# Binder mutations against a PilZ domain-containing protein

The target was a PilZ domain-containing protein from Cystobacterineae.

Target sequence: MSSSSSQGRDKRVYPRIQVALTAHCRIGNRFIRDAVADLSEGGLYLRTREPAREGTAVRVALALPFADGPRYCTLVGSVARVDRDSRGLTKGLGVSFETIETEVPDREALKGFLAKAG

Starting minibinder: SIVEILDKMSREQLRIFAKYLYNVLEGGDIEEIEKAAEELMEEGFDEETVEEIAKALKELSPKRRKQLAKFIETLLEMFDS

Predicted starting complex, target first:
């Protein structure tokens, strides 16, 4: 259920947690591996120099650490934001996940990781 | 750990690993894991890497082994598509 609050401020629904993970990503036609700076139920921030445009399709594969071994999830989404340095070169990408295309077990693994990593 | 090893594998190393891992997971026993480890060494994986792979596979439940295989398949699809 989406929030109906609309007082001119748009606080994000999903808090972001700082993490130390490698993301394996397909961004458009390119495959990259780069560090995840933060992660939430709704997205992640990828520290990367890879150029991309907002709206580019992204598939992300993560190996989430749990005490009894890693659990894996694949998330589908798109580039929601491109962060650039002072010279205009990409320094990071915000990725927004699409809940409809993410399998339910993958979503539960992500939720469990975030609840423990907090 | 197996995650750190996977993070460093090249596309070709992942392809080779998946080939032997899928055969082992379909058979599922420790003897087959050790045979796959020997085959990985013949393909050029170093002994420490192969020992960590074999140890990790022996410690994983059947469910977790299948999840690992699916993850590697996903990574290969990302390389190839």
């Amino acid at each position: 259920m989406s929030s109906s609050s609309s007082q001119g401020r748009d606080k994000r629904v999903y808090p972001r947690i700082q993490v130390a993970l490698t993301a394996h990503c397909r961004i458009g036609n390119r495959f990259i591996r780069d560090a995840v700076a933060d992660l939430s139920e709704g997205g992640l921030y990828l520290r990367t120099r890879e150029p991309a445009r907002e709206g580019t399709a992204v598939r992300v594969a993560l190996a989430l650490p749990f005490a009894d071994g890693p659990r894996y999830c694949t998330l589908v989404g798109s580039v929601a934001r491109v962060d650039r340095d002072s010279r205009g070169l990409t320094k990071g990408l915000g990725v927004s996940f699409e809940t409809i295309e993410t399998e339910v077990p993958d979503r539960e693994a992500l939720k469990g990781f975030l609840a423990k990593a907090g | 750990s197996i995650v750190e090893i996977l993070d460093k594998m090249s596309r070709e190393q992942l392809r080779i690993f998946a080939k032997y891992l899928y055969n082992v997971l379909e058979g599922g026993d420790i003897e087959e894991i050790e045979k796959a480890a020997e085959e990985l060494m013949e393909e050029g994986f170093d002994e420490e890497t192969v020992e960590e792979i074999a140890k990790a596979l022996k410690e994983l439940s059947p469910k977790r082994r299948k999840q690992l295989a699916k993850f590697i398949e996903t990574l290969l699809e990302m390389f190839d598509s």

All structures and binding outcomes here were computed, and none was measured.

## Round 1: Q67A, L75I, S81N

Predicted binding after Q67A, L75I and S81N was stronger. In the binder's fifth helix, Ile75 kept leucine's contact with target His24 and also reached Phe31, while Ala67 still lay against target Tyr72. Terminal Asn81 preserved a backbone hydrogen bond to target Arg26. Elsewhere, binder Val3 gained target Tyr72, binder Arg11 gained target Phe31, and binder Arg64 bonded to the backbone of target Asp68. Fuller coverage of the aromatic rings may have helped. This variant became the baseline.

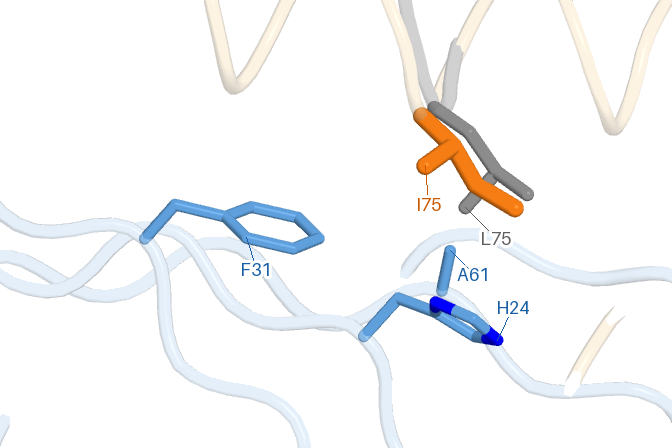
L75I is shown with the old side chain gray, the new one orange, and target His24, Phe31 and Ala61 blue. These views use one predicted model apiece and draw its polar contacts as dashes; the text follows the consensus of the predictions, so the two can differ.

## Round 2: L68R, F71Y, M78F

Together, L68R, F71Y and M78F sharply reduced predicted affinity. In the baseline, these fifth-helix positions had grazed target Tyr72 (68), covered target Ala61 to Ala63 (71), and filled a patch around target Phe31 and Val60 (78). The variant could not be placed reliably, leaving the cause unclear.

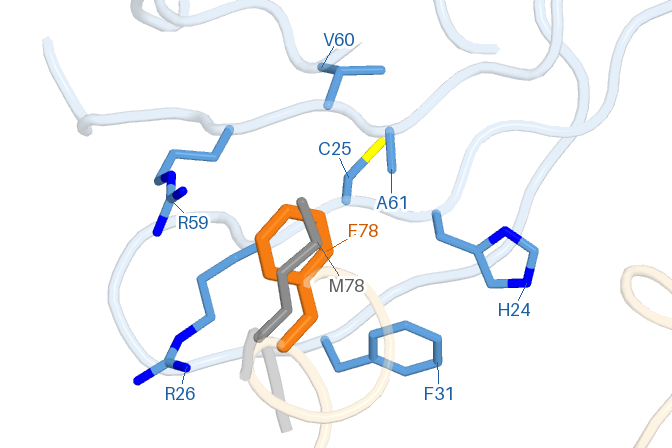
M78F is shown among target Arg26, Phe31, Arg59 and Val60.

## Round 3: R11L, T74L, D80Y

With R11L, T74L and D80Y, affinity was expected to fall steeply. Leu11, in the binder's second helix, still touched target Phe31 but lost arginine's hydrogen bond to its backbone. Binder Leu74 only grazed target Thr74, where threonine had packed, and binder Tyr80 found no lasting partner. The added hydrophobic surface bought no new contact.

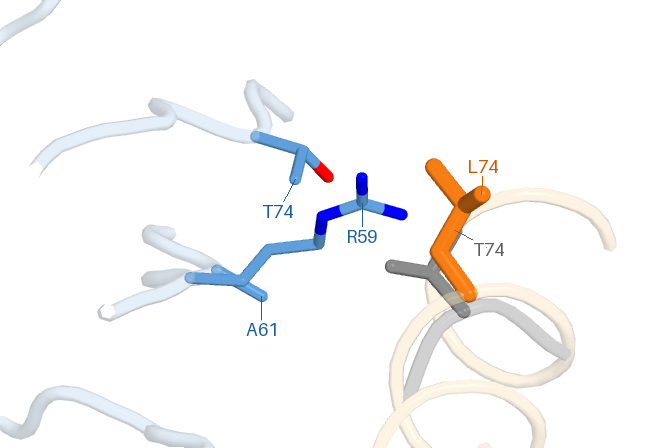
T74L is shown beside target Arg59, Ala61 and Thr74.

## Round 4: S10H, T74P, D80K

After S10H, T74P and D80K, the complex was predicted to form far less readily, and no dependable pose emerged. Binder Ser10 and Asp80 had been marginal to the interface, whereas binder Thr74 had rested on target Thr74. Proline, lacking a backbone amide hydrogen, plausibly disrupted the fifth helix.

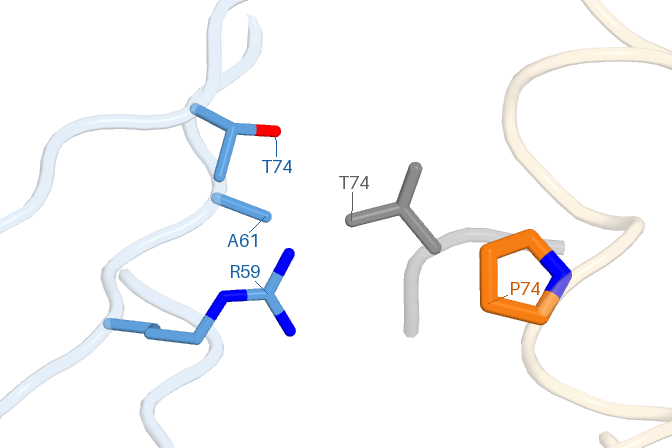
T74P is overlaid on the earlier pose, near target Arg59, Ala61 and Thr74.

## Round 5: R64K, A67L, L68P

In the R64K, A67L, L68P variant, modelled binding was far weaker than in the baseline. Binder Arg64 had formed a salt bridge with target Asp68, and positions 67 and 68 had bordered target Tyr72. The new arrangement was uncertain, but a helical proline was again a likely culprit.

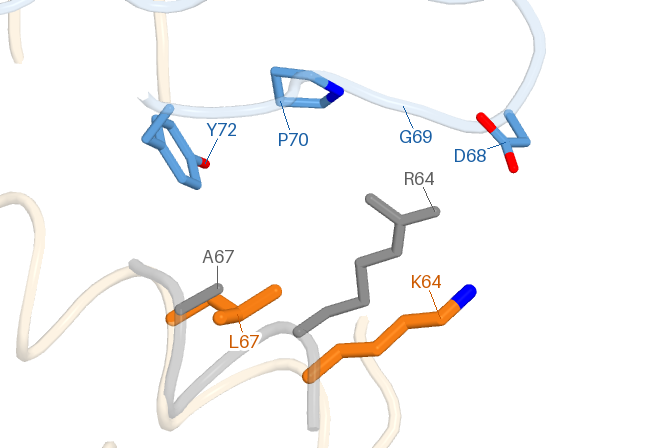
R64K and A67L are overlaid on the earlier pose, near target Asp68, Pro70 and Tyr72.

## Round 6: S10Q, L68V, F71H

Bearing S10Q, L68V and F71H, the binder was predicted to bind less strongly. Its Gln10 stayed peripheral and its Val68 settled against target Tyr72, but His71 lost phenylalanine's contact with target Ala63. A smaller, more polar ring may have suited that nonpolar strand poorly. The hydrogen bond to target His24 and the salt bridge to target Asp68 also disappeared.

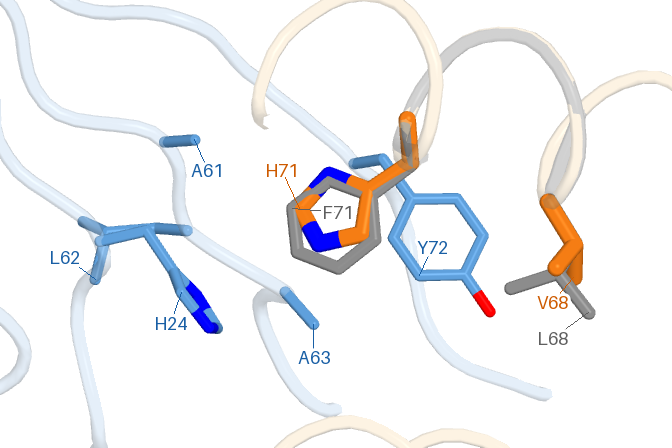
F71H and L68V are shown with target Ala61, Leu62, Ala63 and Tyr72.

## Round 7: D7Y, R64G, F79V

Computed binding after D7Y, R64G and F79V was weaker. Tyr7, in the binder's first helix, stayed on target Thr22 but lost aspartate's hydrogen bond to His24. Binder Gly64 gave up target Asp68, while binder Val79 retained target Phe31. Packing also thinned at binder Val3, Arg11 and Phe71, suggesting a general loosening.

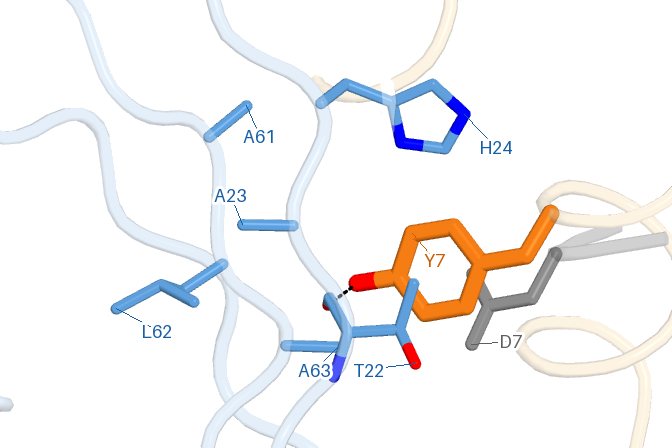
D7Y is shown near target Thr22, Ala23 and His24.

## Round 8: V3L, R64E, F71Y

The combination of V3L, R64E and F71Y lowered predicted affinity. Binder Leu3 and Tyr71 kept their predecessors' partners, while Glu64 lost the salt bridge to target Asp68. Binder Asp7 switched its hydrogen bond from target His24 to Thr22, and binder Ile75 and Met78 slipped off target Phe31, possibly the costlier change.

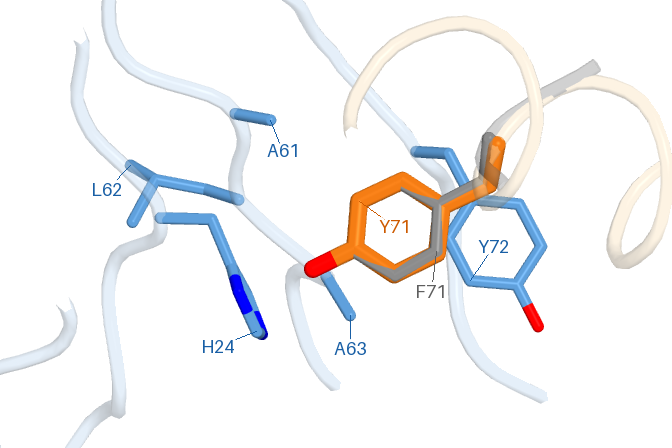
F71Y is shown with target Ala61, Leu62, Ala63 and Tyr72.

## Round 9: M9L, R64E, F71Y, F79M

With M9L, R64E, F71Y and F79M, affinity was expected to rise. Binder loop residue Leu9 kept the backbone hydrogen bond to target Arg33, and binder Met79 stayed on target Phe31. The bonds to target Asp68 and His24 were lost again, so they appeared dispensable, but this time the packing around target Phe31 survived. Since round 8 shared R64E and F71Y, the difference lay in M9L, F79M or keeping Val3. This variant became the baseline.

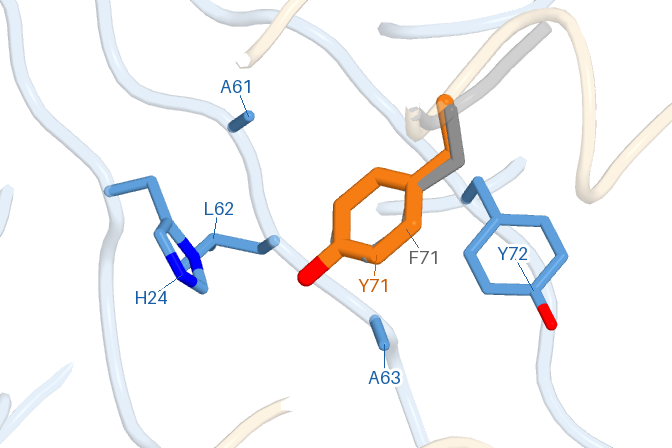
F71Y is shown beside target His24, Ala61 to Ala63 and Tyr72.

## Round 10: M78E, M79V, N81Q

After M78E, M79V and N81Q, the complex was predicted to form much less readily, with no trustworthy pose. Binder Met78 had nestled among target Cys25, Arg26, Phe31, Arg59, Val60 and Ala61, while positions 79 and 81 lay at the edge. Burying a carboxylate at 78 probably cost more than the nearby arginines could repay.

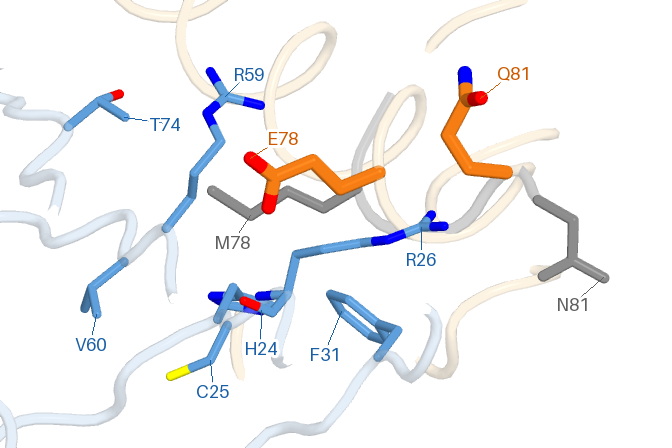
M78E and N81Q are overlaid on the earlier pose, near target Arg26, Phe31 and Arg59.

## Round 11: A69L, Y71F, M78F

In the A69L, Y71F, M78F variant, modelled binding was about as strong as in the baseline, which was retained. Binder Leu69 stayed off the target, Phe71 matched tyrosine's contacts, and Phe78 added target His24 to methionine's. Binder Asp7 gained hydrogen bonds, but its Val3 left target Tyr72 and its Arg11 left target Phe31, perhaps cancelling the gains.

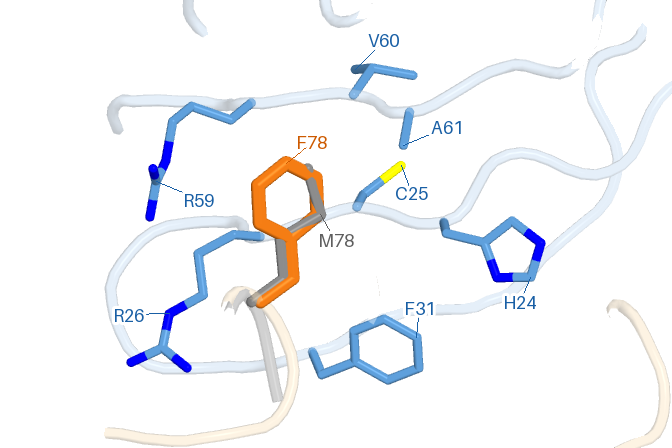
M78F is shown among target His24, Arg26, Phe31 and Val60.

## Round 12: D7N, L68A, I75R

Bearing D7N, L68A and I75R, the binder was predicted to bind far less strongly and had no reliable placement. The replaced residues had rested on target Thr22, on Tyr72, and on His24 and Phe31, respectively. A long, charged side chain at 75 may have fitted badly, and alanine at 68 offered less to pack with.

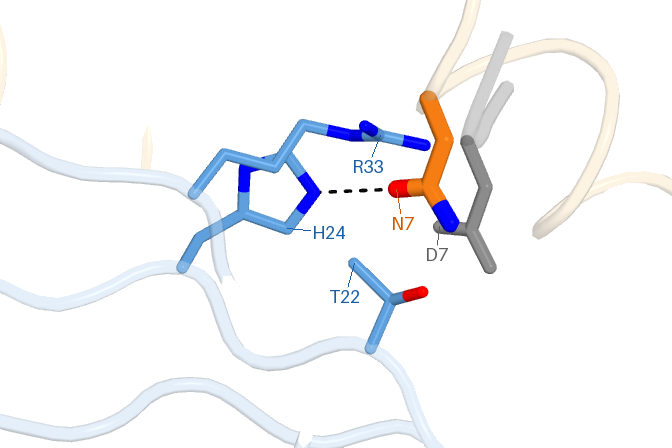
D7N is shown with target Thr22, His24 and Arg33.

## Round 13: L9I, L68G, M79Q

Predicted binding after L9I, L68G and M79Q was much weaker. Binder Ile9 and Gln79 kept the existing contacts, but Gly68 scarcely reached target Tyr72, and binder Arg11 lost target Phe31. Glycine probably both removed packing and destabilized the helix.

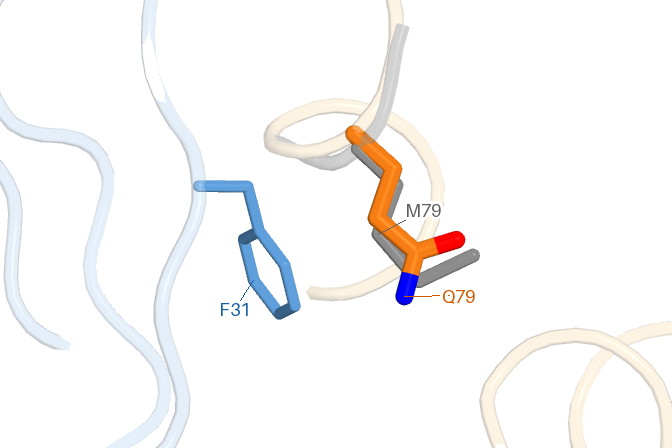
M79Q is shown beside target Phe31.

## Round 14: L9D, A67M, M78Q

Together, L9D, A67M and M78Q greatly reduced computed affinity. With no credible pose, the former contacts with target Arg33, Tyr72 and the Phe31 patch could not be traced. As in round 10, a polar residue at binder position 78 was a reasonable suspect.

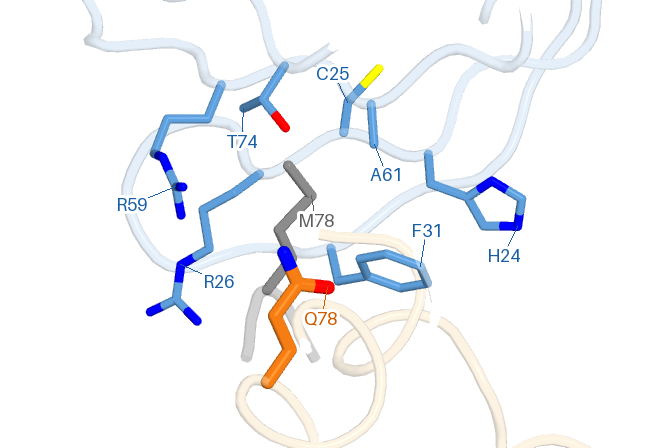
M78Q is overlaid on the earlier pose, near target Arg26, Phe31 and Arg59.

## Round 15: A18L, Y71F, M78F, M79Q

With A18L, Y71F, M78F and M79Q, affinity was expected to stay about level, and the baseline stood. Binder Leu18 lay outside the interface. Much as in round 11, binder Phe78 gained target His24 while binder Val3 and Arg11 lost contacts. Gln79 still met target Phe31, and its tolerance here pointed to L68G or L9I in round 13.

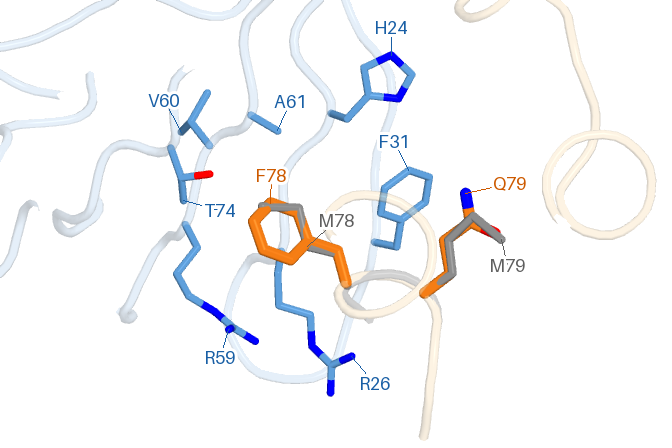
M78F and M79Q are shown with target His24, Arg26, Phe31 and Arg59.

## Round 16: A67L, Y71R, T74K

After A67L, Y71R and T74K, the complex was predicted to form far less readily, and its geometry was unresolved. Binder Tyr71 had covered target Ala61, Leu62, Ala63 and Tyr72, flanked by positions 67 and 74. New positive charges were probably unwelcome on a nonpolar surface edged by target arginines.

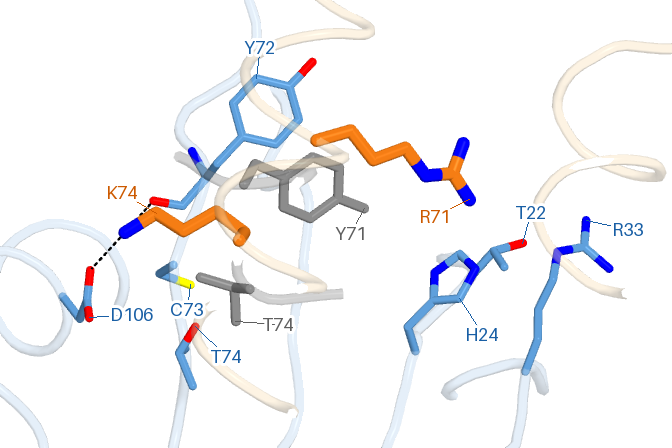
Y71R and T74K are shown with target His24, Tyr72 and Thr74.

## Round 17: V3L, R11Y, Y71D, M78Q

In the V3L, R11Y, Y71D, M78Q variant, modelled binding was much weaker than in the baseline, and no convincing pose formed. The binder's broadest packing residues, Tyr71 and Met78, had become charged and polar, respectively, which likely mattered more than the changes at 3 and 11.

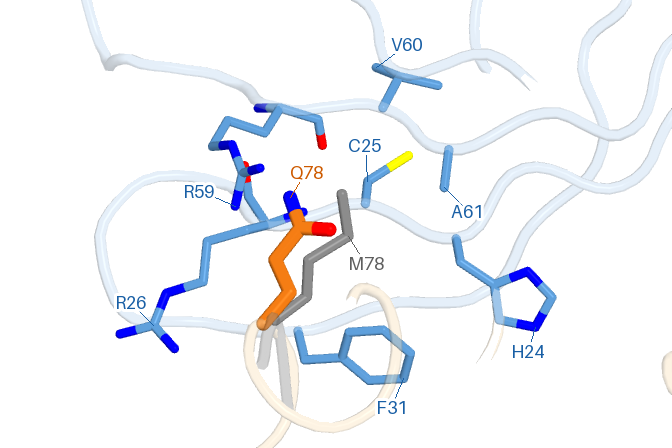
M78Q is overlaid on the earlier pose, among target Cys25, Phe31 and Val60.

## Round 18: V3L, K55A, Y71F, M78F

Bearing V3L, K55A, Y71F and M78F, the binder was predicted to bind less strongly. Its Leu3 touched target Ala63 and Pro70 but not Tyr72, its Arg11 left target Phe31, and position 55 stayed clear of the target. Rounds 11 and 15 had similar losses without penalty, so the contacts did not explain the decline. V3L, present in other weakened variants, was a possible cause.

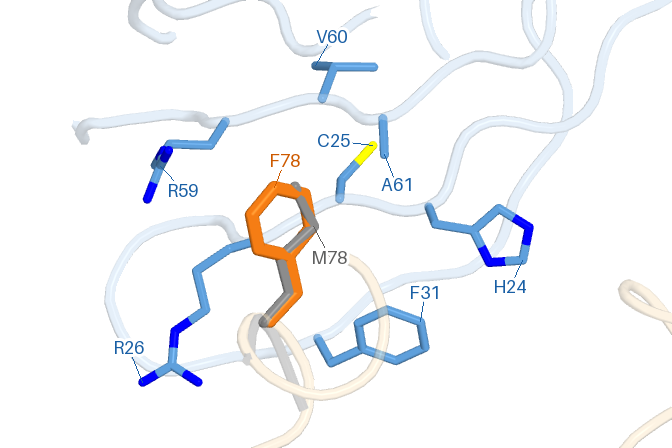
M78F is shown with target His24, Phe31, Val60 and Ala61.

## Round 19: R11N, E77D, M78F

Predicted binding after R11N, E77D and M78F was stronger. In the binder's fifth helix, Glu77 had merely brushed target Arg26, whereas the shorter Asp77 formed a salt bridge with target Arg59. Binder Phe78 kept methionine's contacts, and Asn11 stayed against target Phe31 without arginine's hydrogen bond. Binder Met79 and Asn81 gained backbone hydrogen bonds to target Arg26 and Arg59, respectively. Firmer anchoring of the binder's C-terminus plausibly helped, though no single mutation could be credited. All three were kept.

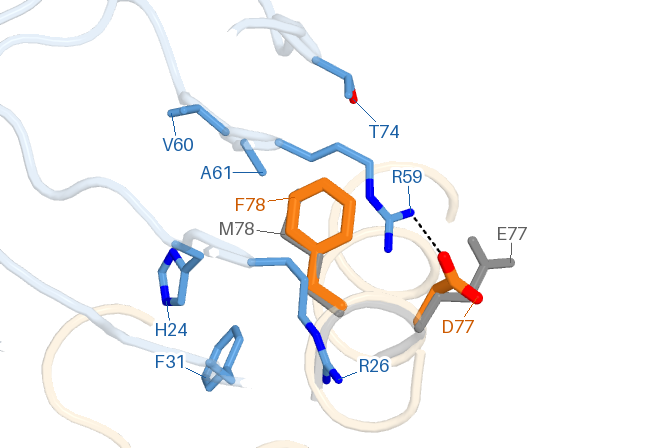
M78F and E77D are shown with target Arg26, Phe31 and Arg59.

## The resulting design

The round 19 variant was the overall best, with far better predicted binding than the start. It carried M9L, R11N, R64E, Q67A, F71Y, L75I, E77D, M78F, F79M and S81N.

Final sequence: SIVEILDKLSNEQLRIFAKYLYNVLEGGDIEEIEKAAEELMEEGFDEETVEEIAKALKELSPKERKALAKYIETILDFMDN

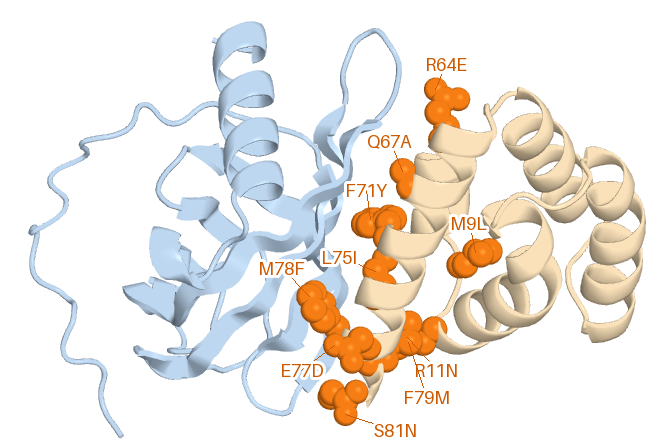
The final complex is shown with the target pale blue, the binder pale orange, and side chains that differ from the start as orange spheres.

## What this target wants from a binder

The predictions favored a helix laying hydrophobic side chains across the target's strands. Binder positions 71 and 78 carried the interface: tyrosine or phenylalanine at 71 over target Ala61 to Ala63, and phenylalanine or methionine at 78 by target Phe31 and Val60. Between them, isoleucine at 75 covered target His24 and Phe31, while binder Val3, Ala67 and Leu68 gathered around target Tyr72.

At the rim, the favored design had aspartate at 77 facing target Arg59, aspartate at 7 bonding to target Thr22, and backbone hydrogen bonds to the target's arginines. Binder positions 64 and 79 accepted varied chemistry.

Because mutations always came in groups, the cautions remain inferences. The predictions argued against proline in the fifth helix, glycine or arginine at 68, leucine at 3, and charged or strongly polar side chains at 71, 75 and 78.